# Mutating an antibody Fv against an ArsR/SmtB family transcription factor

The target is a metalloregulator ArsR/SmtB family transcription factor from the Bacillus amyloliquefaciens group.

Target sequence: MEKAEINHIIDFLKLLSDKSKFKILILLSHKKMYANEIAEQLNLTNATISHHMRILTLQGLVESTRNQNKTYYYLNSSKFDSLLNGLLKKFKAVPGLDGDE

Starting Fv, numbered sequentially along each chain: VH: EVKLHQSGAELVNPGASVKISCKAPGYSFTLGLIEWVKQRPGHGLEWIGEIQSSSGKTNYNEKFKDKATFTADTSSNTAYMQLSSLTSDDSAVYYCAKYDYPYWGQGTTVTVSS VL: DIELTQSPSSMYASLGERVTITCKASQDVDDEVNWFQQKPGKSPKTLIYHATLLEDGVPSRFSGSGSGQDYSLIISSLEFEDMGIYYCLQYDSIPDTFGGGTKLELK

This is the structural model for those sequences.
């Protein structure tokens, strides 16, 4: 249970370590966006955006939906905040532990 | 592992209704936009429609708008499809999948007996 | 509704052969095409998303190509485990629609 929580936080940090995913999450923290808008703002191809968004959606950080027959994305704020708070909580506890035991 | 888990097989009488569930297990997966698909031998795959779990917004294939009703319960991470007024044409395997289809549920077989 | 015409409907192929399955859409679907494999009694397994992107955990012998109305799934060197039925799917416009399937059997 506690070990599984640490693994989720580590997976989150791995996602944040990717520069494109990091920028996408920053953009979506401010507003909802269409796939082509994200591609245009980051100067990336639609295929590259589809790849990143697939991973972020499957990890539950981003929600993928349809709006006006186009793929539309927004941040899962509750999941994102939960992971951030979980990370902060671990650093305020005993440093360097995956869990007690 | 992120997976969609569907309710078990149903053997039902003509004219009855059935409700199929589709659950996203655990911490790591949100339900999101869920697609529903019908598969019959000899008829291929047919899109029934979709439900955005967070808003309850639905889109139905016109063929199924009087047959299927979608609901979702975000607190349990479960989507539902109810099929009404069952006939032999409704005997099929029914799948749920997440939007743009990274994962499919295992399928729910509905058999309408006479 | 967007019609997907999948060819061939069935085929036999030998181990090690290159296999190509095609999917033609009745209109431009903006690369919003997935390919999936289904084995008897099993749920579909997505192989390719967004026309060309390989799903995680899928062998690199699978690839997708195409744009506009014309899409292909390619198996570079057929293996025994690749037997099954292959479908294309478009999700550009609702209703989502599926190709008729291609049954791939070992010669």
């Amino acid at each position: 249970m506690e070990k599984a929580e640490i693994n989720h936080i580590i997976d989150f940090l791995k996602l944040l370590s990717d520069k494109s995913k990091f920028k996408i999450l920053i953009l979506l923290s401010h507003k909802k966006m269409y796939a082509n808008e994200i591609a245009e703002q980051l100067n990336l191809t639609n295929a590259t955006i589809s790849h990143h968004m697939r991973i972020l959606t499957l990890q539950g950080l981003v929600e993928s939906t349809r709006n006006q027959n186009k793929t539309y994305y927004y941040l899962n704020s509750s999941k994102f905040d939960s992971l951030l708070n979980g990370l902060l909580k671990k650093f305020k506890a005993v440093p360097g532990l995956d869990g007690d035991e | 592992e992120v997976k969609l888990h569907q309710s078990g097989a149903e053997l039902v009488n003509p004219g009855a209704s059935v409700k199929i569930s589709c659950k996203a297990p655990g911490y790591s997966f949100t339900l999101g936009l869920i697609e529903w698909v019908k598969q019959r031998p000899g008829h291929g795959l047919e899109w029934i429609g979709e439900i955005q779990s967070s808003s309850g917004k639905t889109n139905y294939n016109e063929k199924f708008k009087d047959k299927a009703t979608f609901t979702a319960d975000t607190s349990s991470n479960t989507a539902y499809m109810q099929l009404s007024s069952l006939t032999s044409d409704d005997s099929a395997v029914y799948y749920c999948a997440k939007y743009d289809y990274p994962y499919w549920g295992q399928g729910t077989t509905v058999t309408v007996s006479s | 509704d967007i019609e997907l015409t999948q060819s061939p409907s069935s085929m036999y192929a030998s181990l090690g052969e290159r296999v190509t399955i095609t999917c033609k859409a009745s209109q431009d679907v903006d690369d919003e095409v997935n390919w999936f494999q289904q084995k008897p009694g099993k749920s579909p397994k997505t192989l390719i998303y967004h026309a060309t992107l390989l799903e995680d955990g899928v062998p690199s012998r699978f690839s997708g190509s195409g744009s506009g109305q014309d899409y292909s799934l390619i198996i570079s060197s057929l293996e025994f485990e690749d037997m099954g039925i292959y479908y294309c799917l478009q999700y550009d416009s609702i209703p989502d629609t599926f190709g008729g399937g291609t049954k791939l059997e070992l010669k």

All structures and outcomes here come from computational prediction, not from an assay.

## Mutant 1: VH Y103R and VL D96L

The starting Fv is the first reference. Its VH Y103 rests on target L58, and VL D96 forms a salt bridge with target R66 (residues without VH or VL are the target's). Can I order this mutant without expecting to lose binding?

Result: No, predicted binding drops sharply. No reliable pose emerges, but losing a hydrophobic contact or a charge pair could each be responsible.

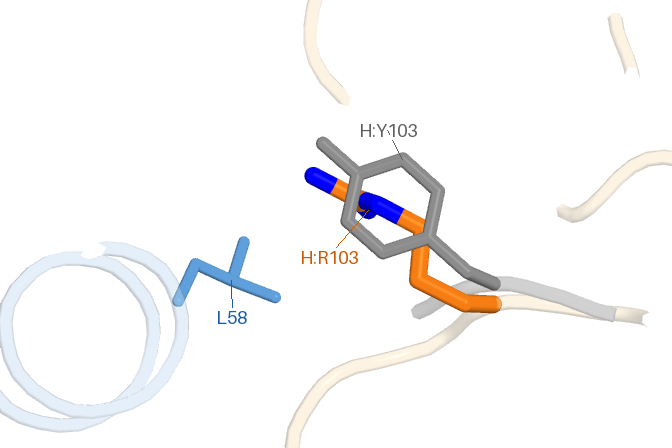
VH Y103R overlaid on the reference pose near L58, with the old side chain gray, the new one orange and target residues blue. Each close-up shows one of several predicted models, with close polar atoms joined by dashes; some don't hold up in repeat predictions, and the text doesn't count them.

## Mutant 2: VH P102A and VL D96S

VH P102, in CDR-H3, lies against R54 and L58, while VL D96 pairs with R66. In what direction, if any, would these mutations move binding?

Result: Steeply downward, the prediction says, and the pose is uncertain. Alanine may loosen a loop that proline holds rigid, and serine cannot offset arginine's charge.

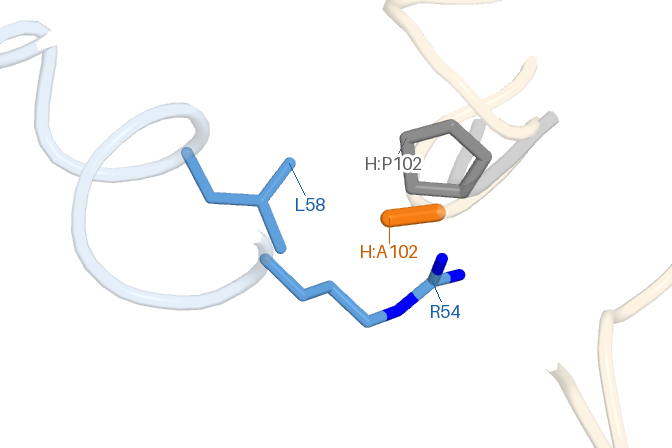
VH P102A beside R54 and L58.

## Mutant 3: VL H50F and VL E55M

In CDR-L2, VL H50 touches the helical residues A47 and S50, and VL E55 pairs with R54. If these were the only differences from the reference, would binding remain the same?

Result: No, it is predicted to decrease greatly. The new contacts are unknown, though methionine lacks the charge and phenylalanine the polar ring that this helix may favor.

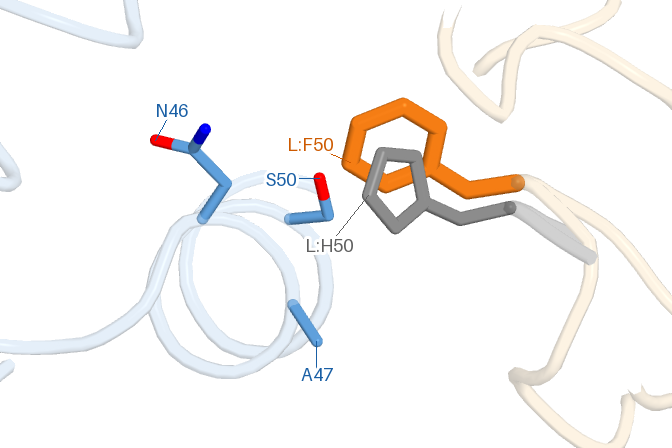
VL H50F overlaid on the reference pose, with N46, A47 and S50.

## Mutant 4: VH Y99F and VL Y91L

VH Y99 covers S64, T65, R66 and T71, hydrogen-bonding to the last. VL Y91 only grazes R66. Would you expect these mutations to destabilise the complex?

Result: Yes, the modelled complex is strongly destabilised and has no dependable pose. Keeping a bulky ring without its hydroxyl may suit this polar patch poorly, but the leucine could also be at fault.

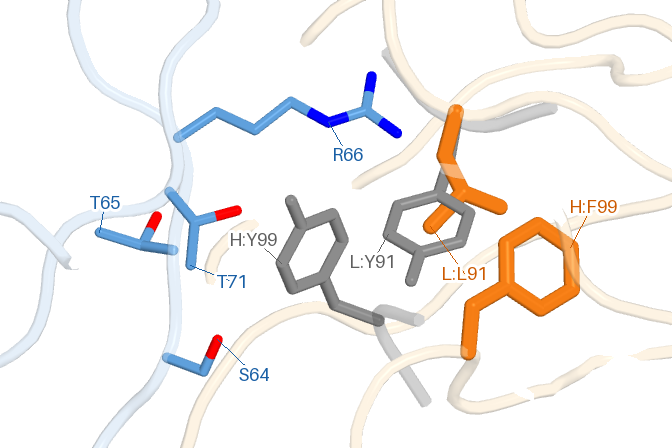
VH Y99F and VL Y91L overlaid on the reference pose, with S64, T65, R66 and T71.

## Mutant 5: VH S54D and VH D100Y

VH S54 brushes Y74, while VH D100 holds R54 through a salt bridge and a backbone hydrogen bond. Does this mutant raise, lower or preserve binding?

Result: It lowers predicted binding substantially. The Fv cannot be placed with confidence; removing an acid from beside R54 is a plausible cause, though not tested alone.

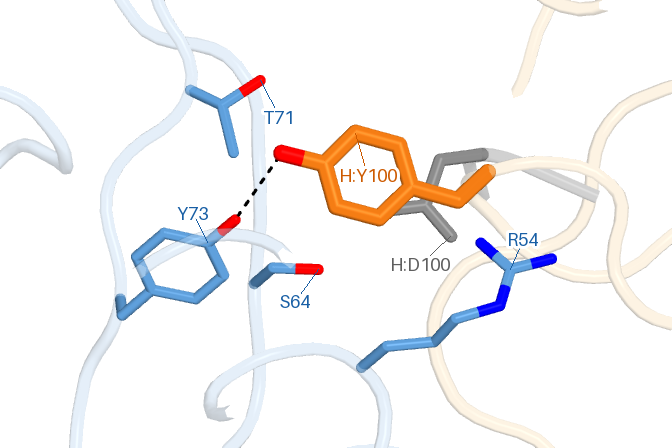
VH D100Y with R54, S64, T71 and Y73.

## Mutant 6: VH F29S and VH T30H

In CDR-H1, VH F29 scarcely reaches L58, and VH T30 scarcely reaches N76. Do these mutations compromise binding relative to the reference?

Result: No, this is a predicted improvement and becomes the reference. The serine makes no lasting contact, but the histidine meets G60 and hydrogen-bonds to E63. VH Q52 shifts its hydrogen bond from T65 to the S64 backbone, and VH K57 engages T65 and the R66 backbone. A closer fit along this strand may explain the gain.

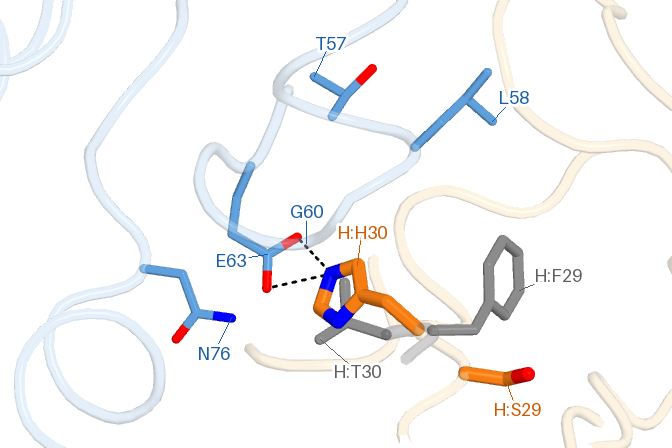
VH T30H and VH F29S with T57, L58, G60, E63 and N76.

## Mutant 7: VH H30F and VL D92N

VH H30 touches G60 and bonds to E63, while VL D92 skims Q68 and N69. Can I order this mutant without worrying about losing binding?

Result: Yes, predicted binding holds about steady, and the reference is kept. Phenylalanine covers the same residues without the hydrogen bond. VH S54 bonds to E63 instead, which may compensate.

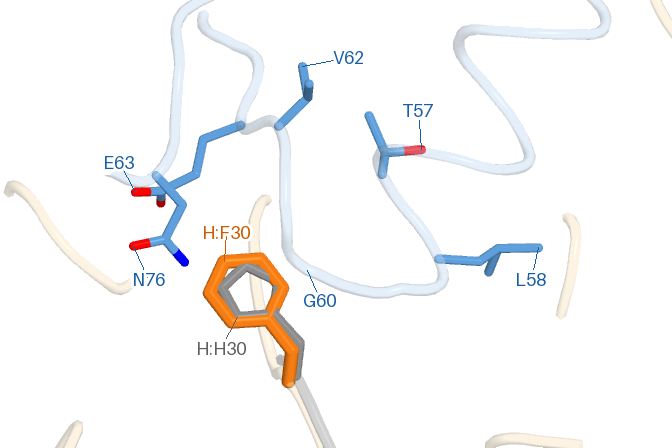
VH H30F amid target residues including G60 and E63.

## Mutant 8: VH Y101T, VH P102N and VL D96G

VH Y101 grazes R54, VH P102 sits against R54 and L58, and VL D96 pairs with R66. Which way, if any, would binding move?

Result: Far downward in the prediction, with no trustworthy pose. As in mutant 2, the proline and the acid go together, so their contributions cannot be separated.

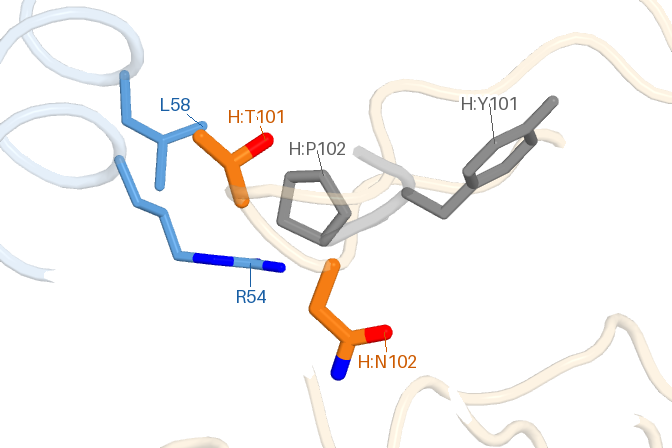
VH P102N and VH Y101T overlaid on the reference pose, with R54 and L58.

## Mutant 9: VH N59Q and VL Y91D

VH N59 hydrogen-bonds to the backbone of R66, and VL Y91 bonds to that arginine through its own backbone. With only these differences, would binding remain the same?

Result: No, it is predicted to decrease. Both bonds survive, while VH K98 loses contact with L58. The contacts do not clearly explain the decline.

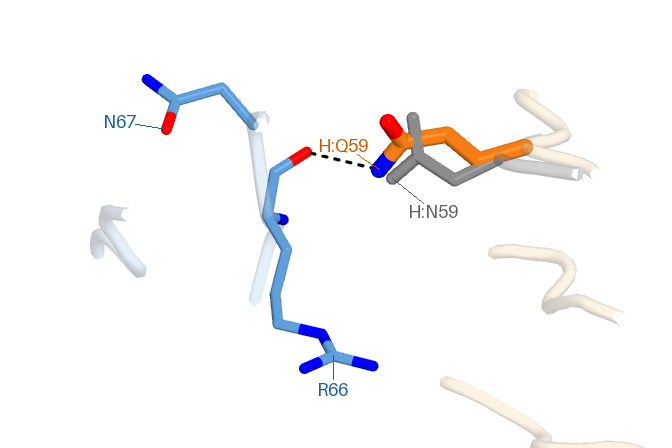
VH N59Q beside R66 and N67.

## Mutant 10: VH H30T and VH Q52E

VH H30 contacts G60 and E63, and VH Q52, in CDR-H2, bonds to the S64 backbone. Would you expect these mutations to destabilise the complex?

Result: Yes, it is predicted to be much less stable. Threonine keeps the E63 hydrogen bond but loses the packing, and glutamate moves to T65. Contacts from VH K57, VH N59 and VH K98 also disappear. Charged glutamate cannot donate a hydrogen bond as glutamine does, which may disturb the fit along the strand.

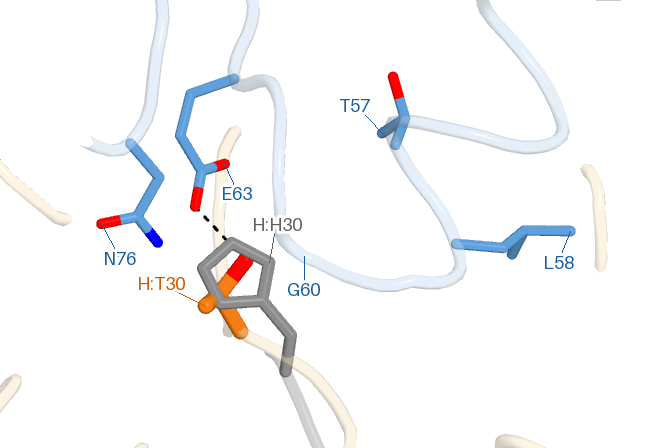
VH H30T with T57, L58, G60, E63 and N76.

## Mutant 11: VH S28P, VH H30G and VL E55D

VH S28 lightly touches H8 and K79, VH H30 contacts G60 and E63, and VL E55 pairs with R54. Is binding raised, lowered or preserved?

Result: Predicted binding is raised, and this mutant becomes the reference. Proline rests on Q59, and its backbone bonds to K79. Glycine has no stable contact, but VH S54 takes up E63, and the shorter aspartate still reaches R54. Proline and glycine may favor a better-fitting CDR-H1 shape, although no mutation is isolated.

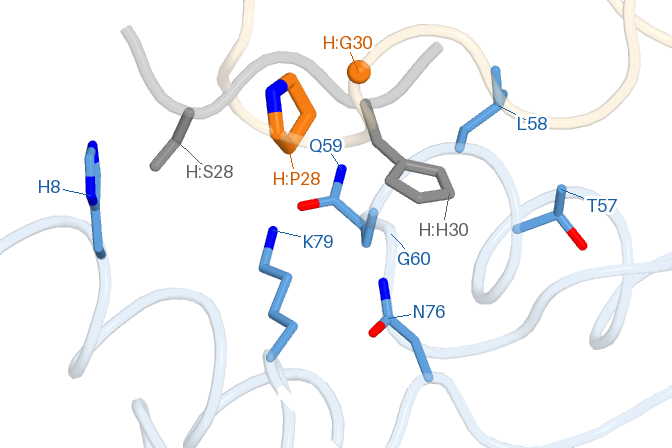
VH S28P and VH H30G amid target residues including H8, Q59, G60 and K79.

## Mutant 12: VH Y27D and VH D100E

VH Y27 leans on H8, and VH D100 holds R54 by both charge and backbone. Does this mutant compromise binding?

Result: Yes, predicted binding suffers badly. The new aspartate leaves H8 and only grazes L58, and VH P28 loses Q59. Glutamate keeps the backbone bond but not the salt bridge, suggesting that length matters there as well as charge.

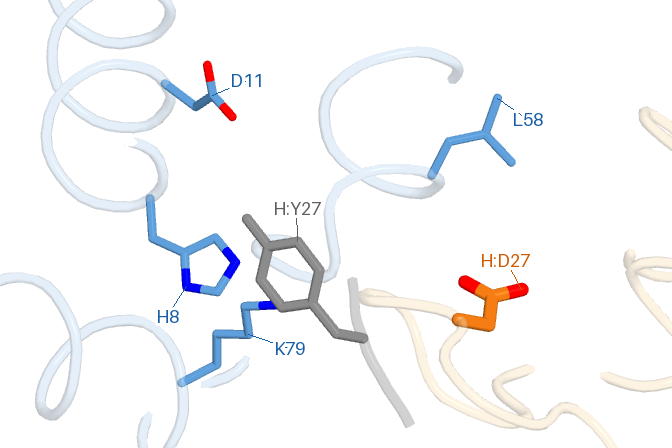
VH Y27D with H8, D11, L58 and K79.

## Mutant 13: VH Y99T and VL Y91T

VH Y99 lies on S64, R66 and T71 and hydrogen-bonds to T71. The VL Y91 backbone bonds to R66. Can I order this mutant without expecting a loss?

Result: Yes, binding is predicted to improve, and this becomes the reference. Both threonines make only marginal contact, and VH N59 loses its bond to R66. However, VL H50 reaches N46, VL D92 pairs with K70 and VL I94 meets N69. Smaller polar side chains may let VL settle closer, as the more hydrophobic pair in mutant 4 perhaps cannot.

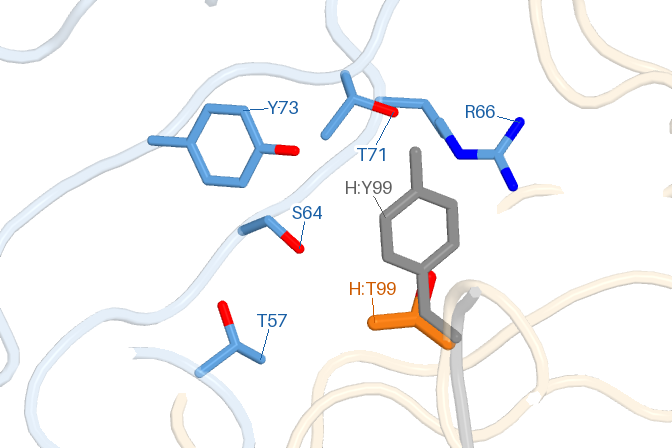
VH Y99T with T57, S64, R66, T71 and Y73.

## Mutant 14: VH Q52L and VL D55E

VH Q52 bonds to the S64 backbone, and VL D55 pairs with R54. In what direction, if any, would these mutations move binding?

Result: Sharply downward, as computed, leaving no reliable pose. Earlier references accommodate VL E55, so suspicion falls more on leucine, whose side chain cannot hydrogen-bond.

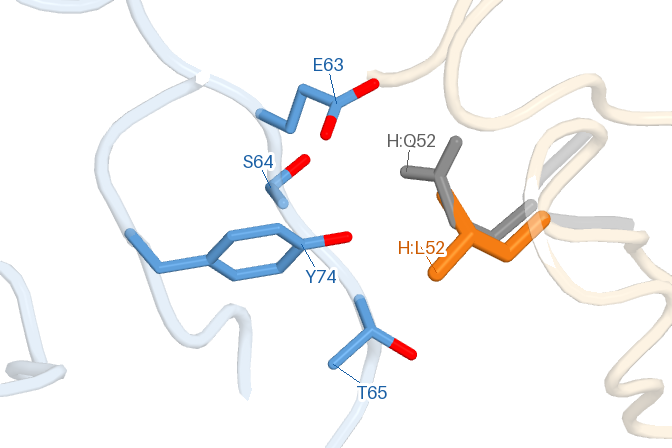
VH Q52L overlaid on the reference pose, with E63, S64, T65 and Y74.

## Mutant 15: VH P28S and VL T91Y

VH P28 contacts Q59 and K79, while VL T91 just brushes R66. If both reverted to their starting residues, would binding remain the same?

Result: No, a large decrease is predicted. Serine adds a hydrogen bond to K79 but loses Q59, and tyrosine still only brushes R66. VH Y27 loses H8 and a hydrogen bond to D11, and VH P102 loses R54. A looser CDR-H1 or a bulkier CDR-L3 may shift the fit.

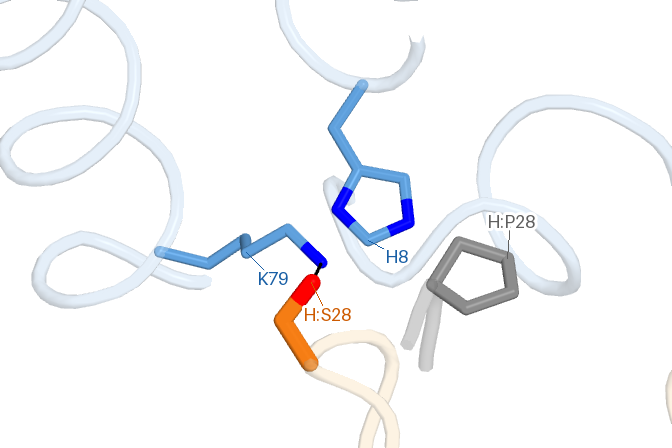
VH P28S near H8 and K79, with the reference overlaid on the mutant's pose.

## Mutant 16: VH L33H and VL Y49S

VH L33 skims S64 and T65. The framework residue VL Y49 lies against H51 and R54 and hydrogen-bonds to H51. Would you expect the complex to be destabilised?

Result: Yes, severely so in the prediction, and the pose is unresolved. Serine is probably too small to cover the helix as tyrosine does, though the added histidine may contribute.

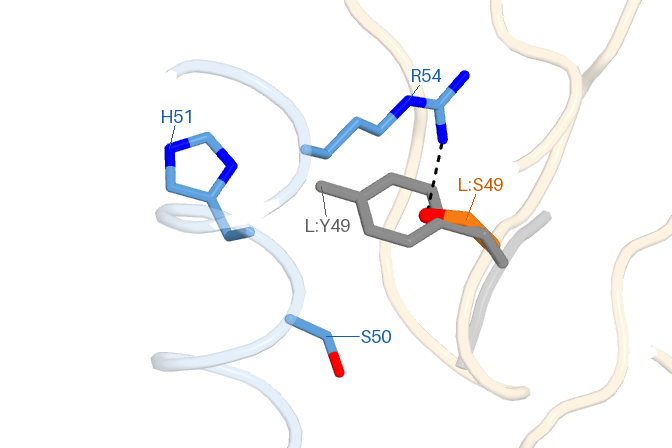
VL Y49S with S50, H51 and R54.

## Mutant 17: VH Y27S and VH S29D

VH Y27 rests on H8 and bonds to D11, while VH S29 sits loosely by T57 through G60 and K79. Does this mutant raise, lower or preserve binding?

Result: It greatly lowers predicted binding. Aspartate meets L58, but the new serine finds no steady partner, and VL D92 loses K70. As in mutant 12, removing the tyrosine may be costly, as may placing a charge against leucine.

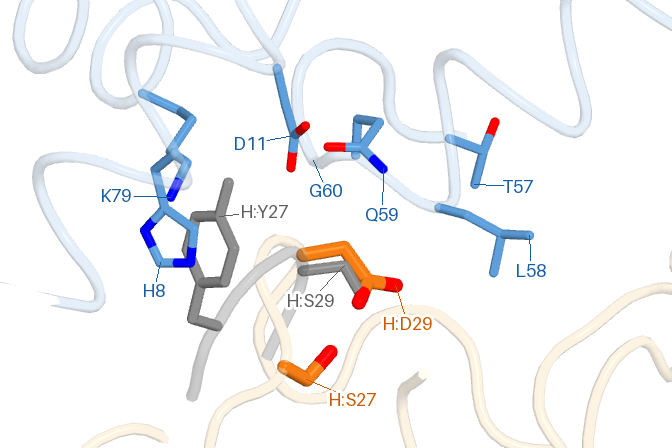
VH S29D and VH Y27S amid target residues including H8, D11 and L58.

## Mutant 18: VH Q52M, VH Y101T and VL Y49N

VH Q52 bonds to the S64 backbone, VH Y101 grazes R54, and VL Y49 covers H51 and R54. Do these mutations compromise binding relative to the reference?

Result: Yes, predicted binding is heavily compromised. No credible pose is available, but losing the glutamine amide or the framework ring would fit mutants 14 and 16.

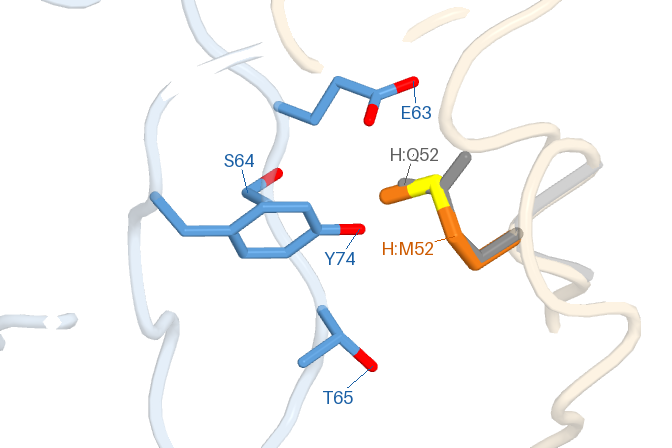
VH Q52M overlaid on the reference pose, with E63, S64, T65 and Y74.

## What the target wants from a binder

Mutant 13 is the best design, with far better predicted binding than the start and a confidently modelled interface. It carries VH S28P, VH F29S, VH T30G, VH Y99T, VL E55D and VL Y91T.

Final Fv: VH: EVKLHQSGAELVNPGASVKISCKAPGYPSGLGLIEWVKQRPGHGLEWIGEIQSSSGKTNYNEKFKDKATFTADTSSNTAYMQLSSLTSDDSAVYYCAKTDYPYWGQGTTVTVSS VL: DIELTQSPSSMYASLGERVTITCKASQDVDDEVNWFQQKPGKSPKTLIYHATLLDDGVPSRFSGSGSGQDYSLIISSLEFEDMGIYYCLQTDSIPDTFGGGTKLELK

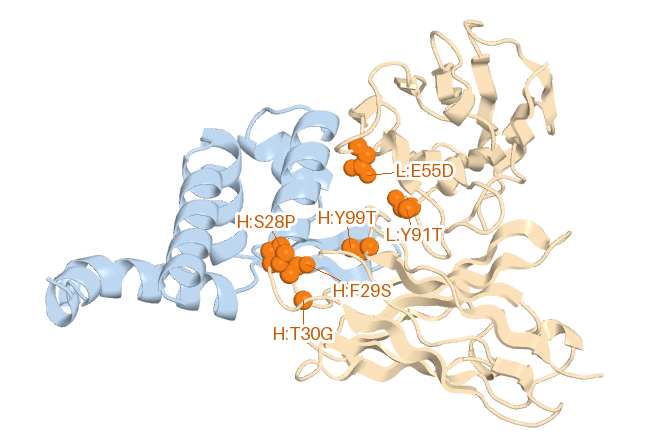
The final complex, with the target pale blue, the binder pale orange and side chains that differ from the start as orange spheres.

Every mutant combines mutations, so preferences at single positions are inferences. The predictions favor acids facing the target's basic residues: VH E35, VH E50 and VL D96 around R66, VH D100 and VL D55 at R54, and VL D92 at K70. Either acid can reach from VL position 55, whereas VH position 100 appears to need aspartate.

They also favor rings against the helices: VH Y27 at H8 and D11, VH P28 at Q59, VH P102 and VH Y103 at L58, and VL Y49 and VL H50 along N46 to R54. The strand appears to suit hydrogen-bonding side chains, with VH Q52 at S64 and VH S54 at E63. Small residues fit at VH positions 29 and 30, and paired threonines at VH 99 and VL 91.

The predictions argue against removing the acids at R54 and R66, shrinking VH Y27 or VL Y49, and replacing the amide of VH Q52. Not every contact needs preserving, however: giving one up can accompany a better predicted fit elsewhere.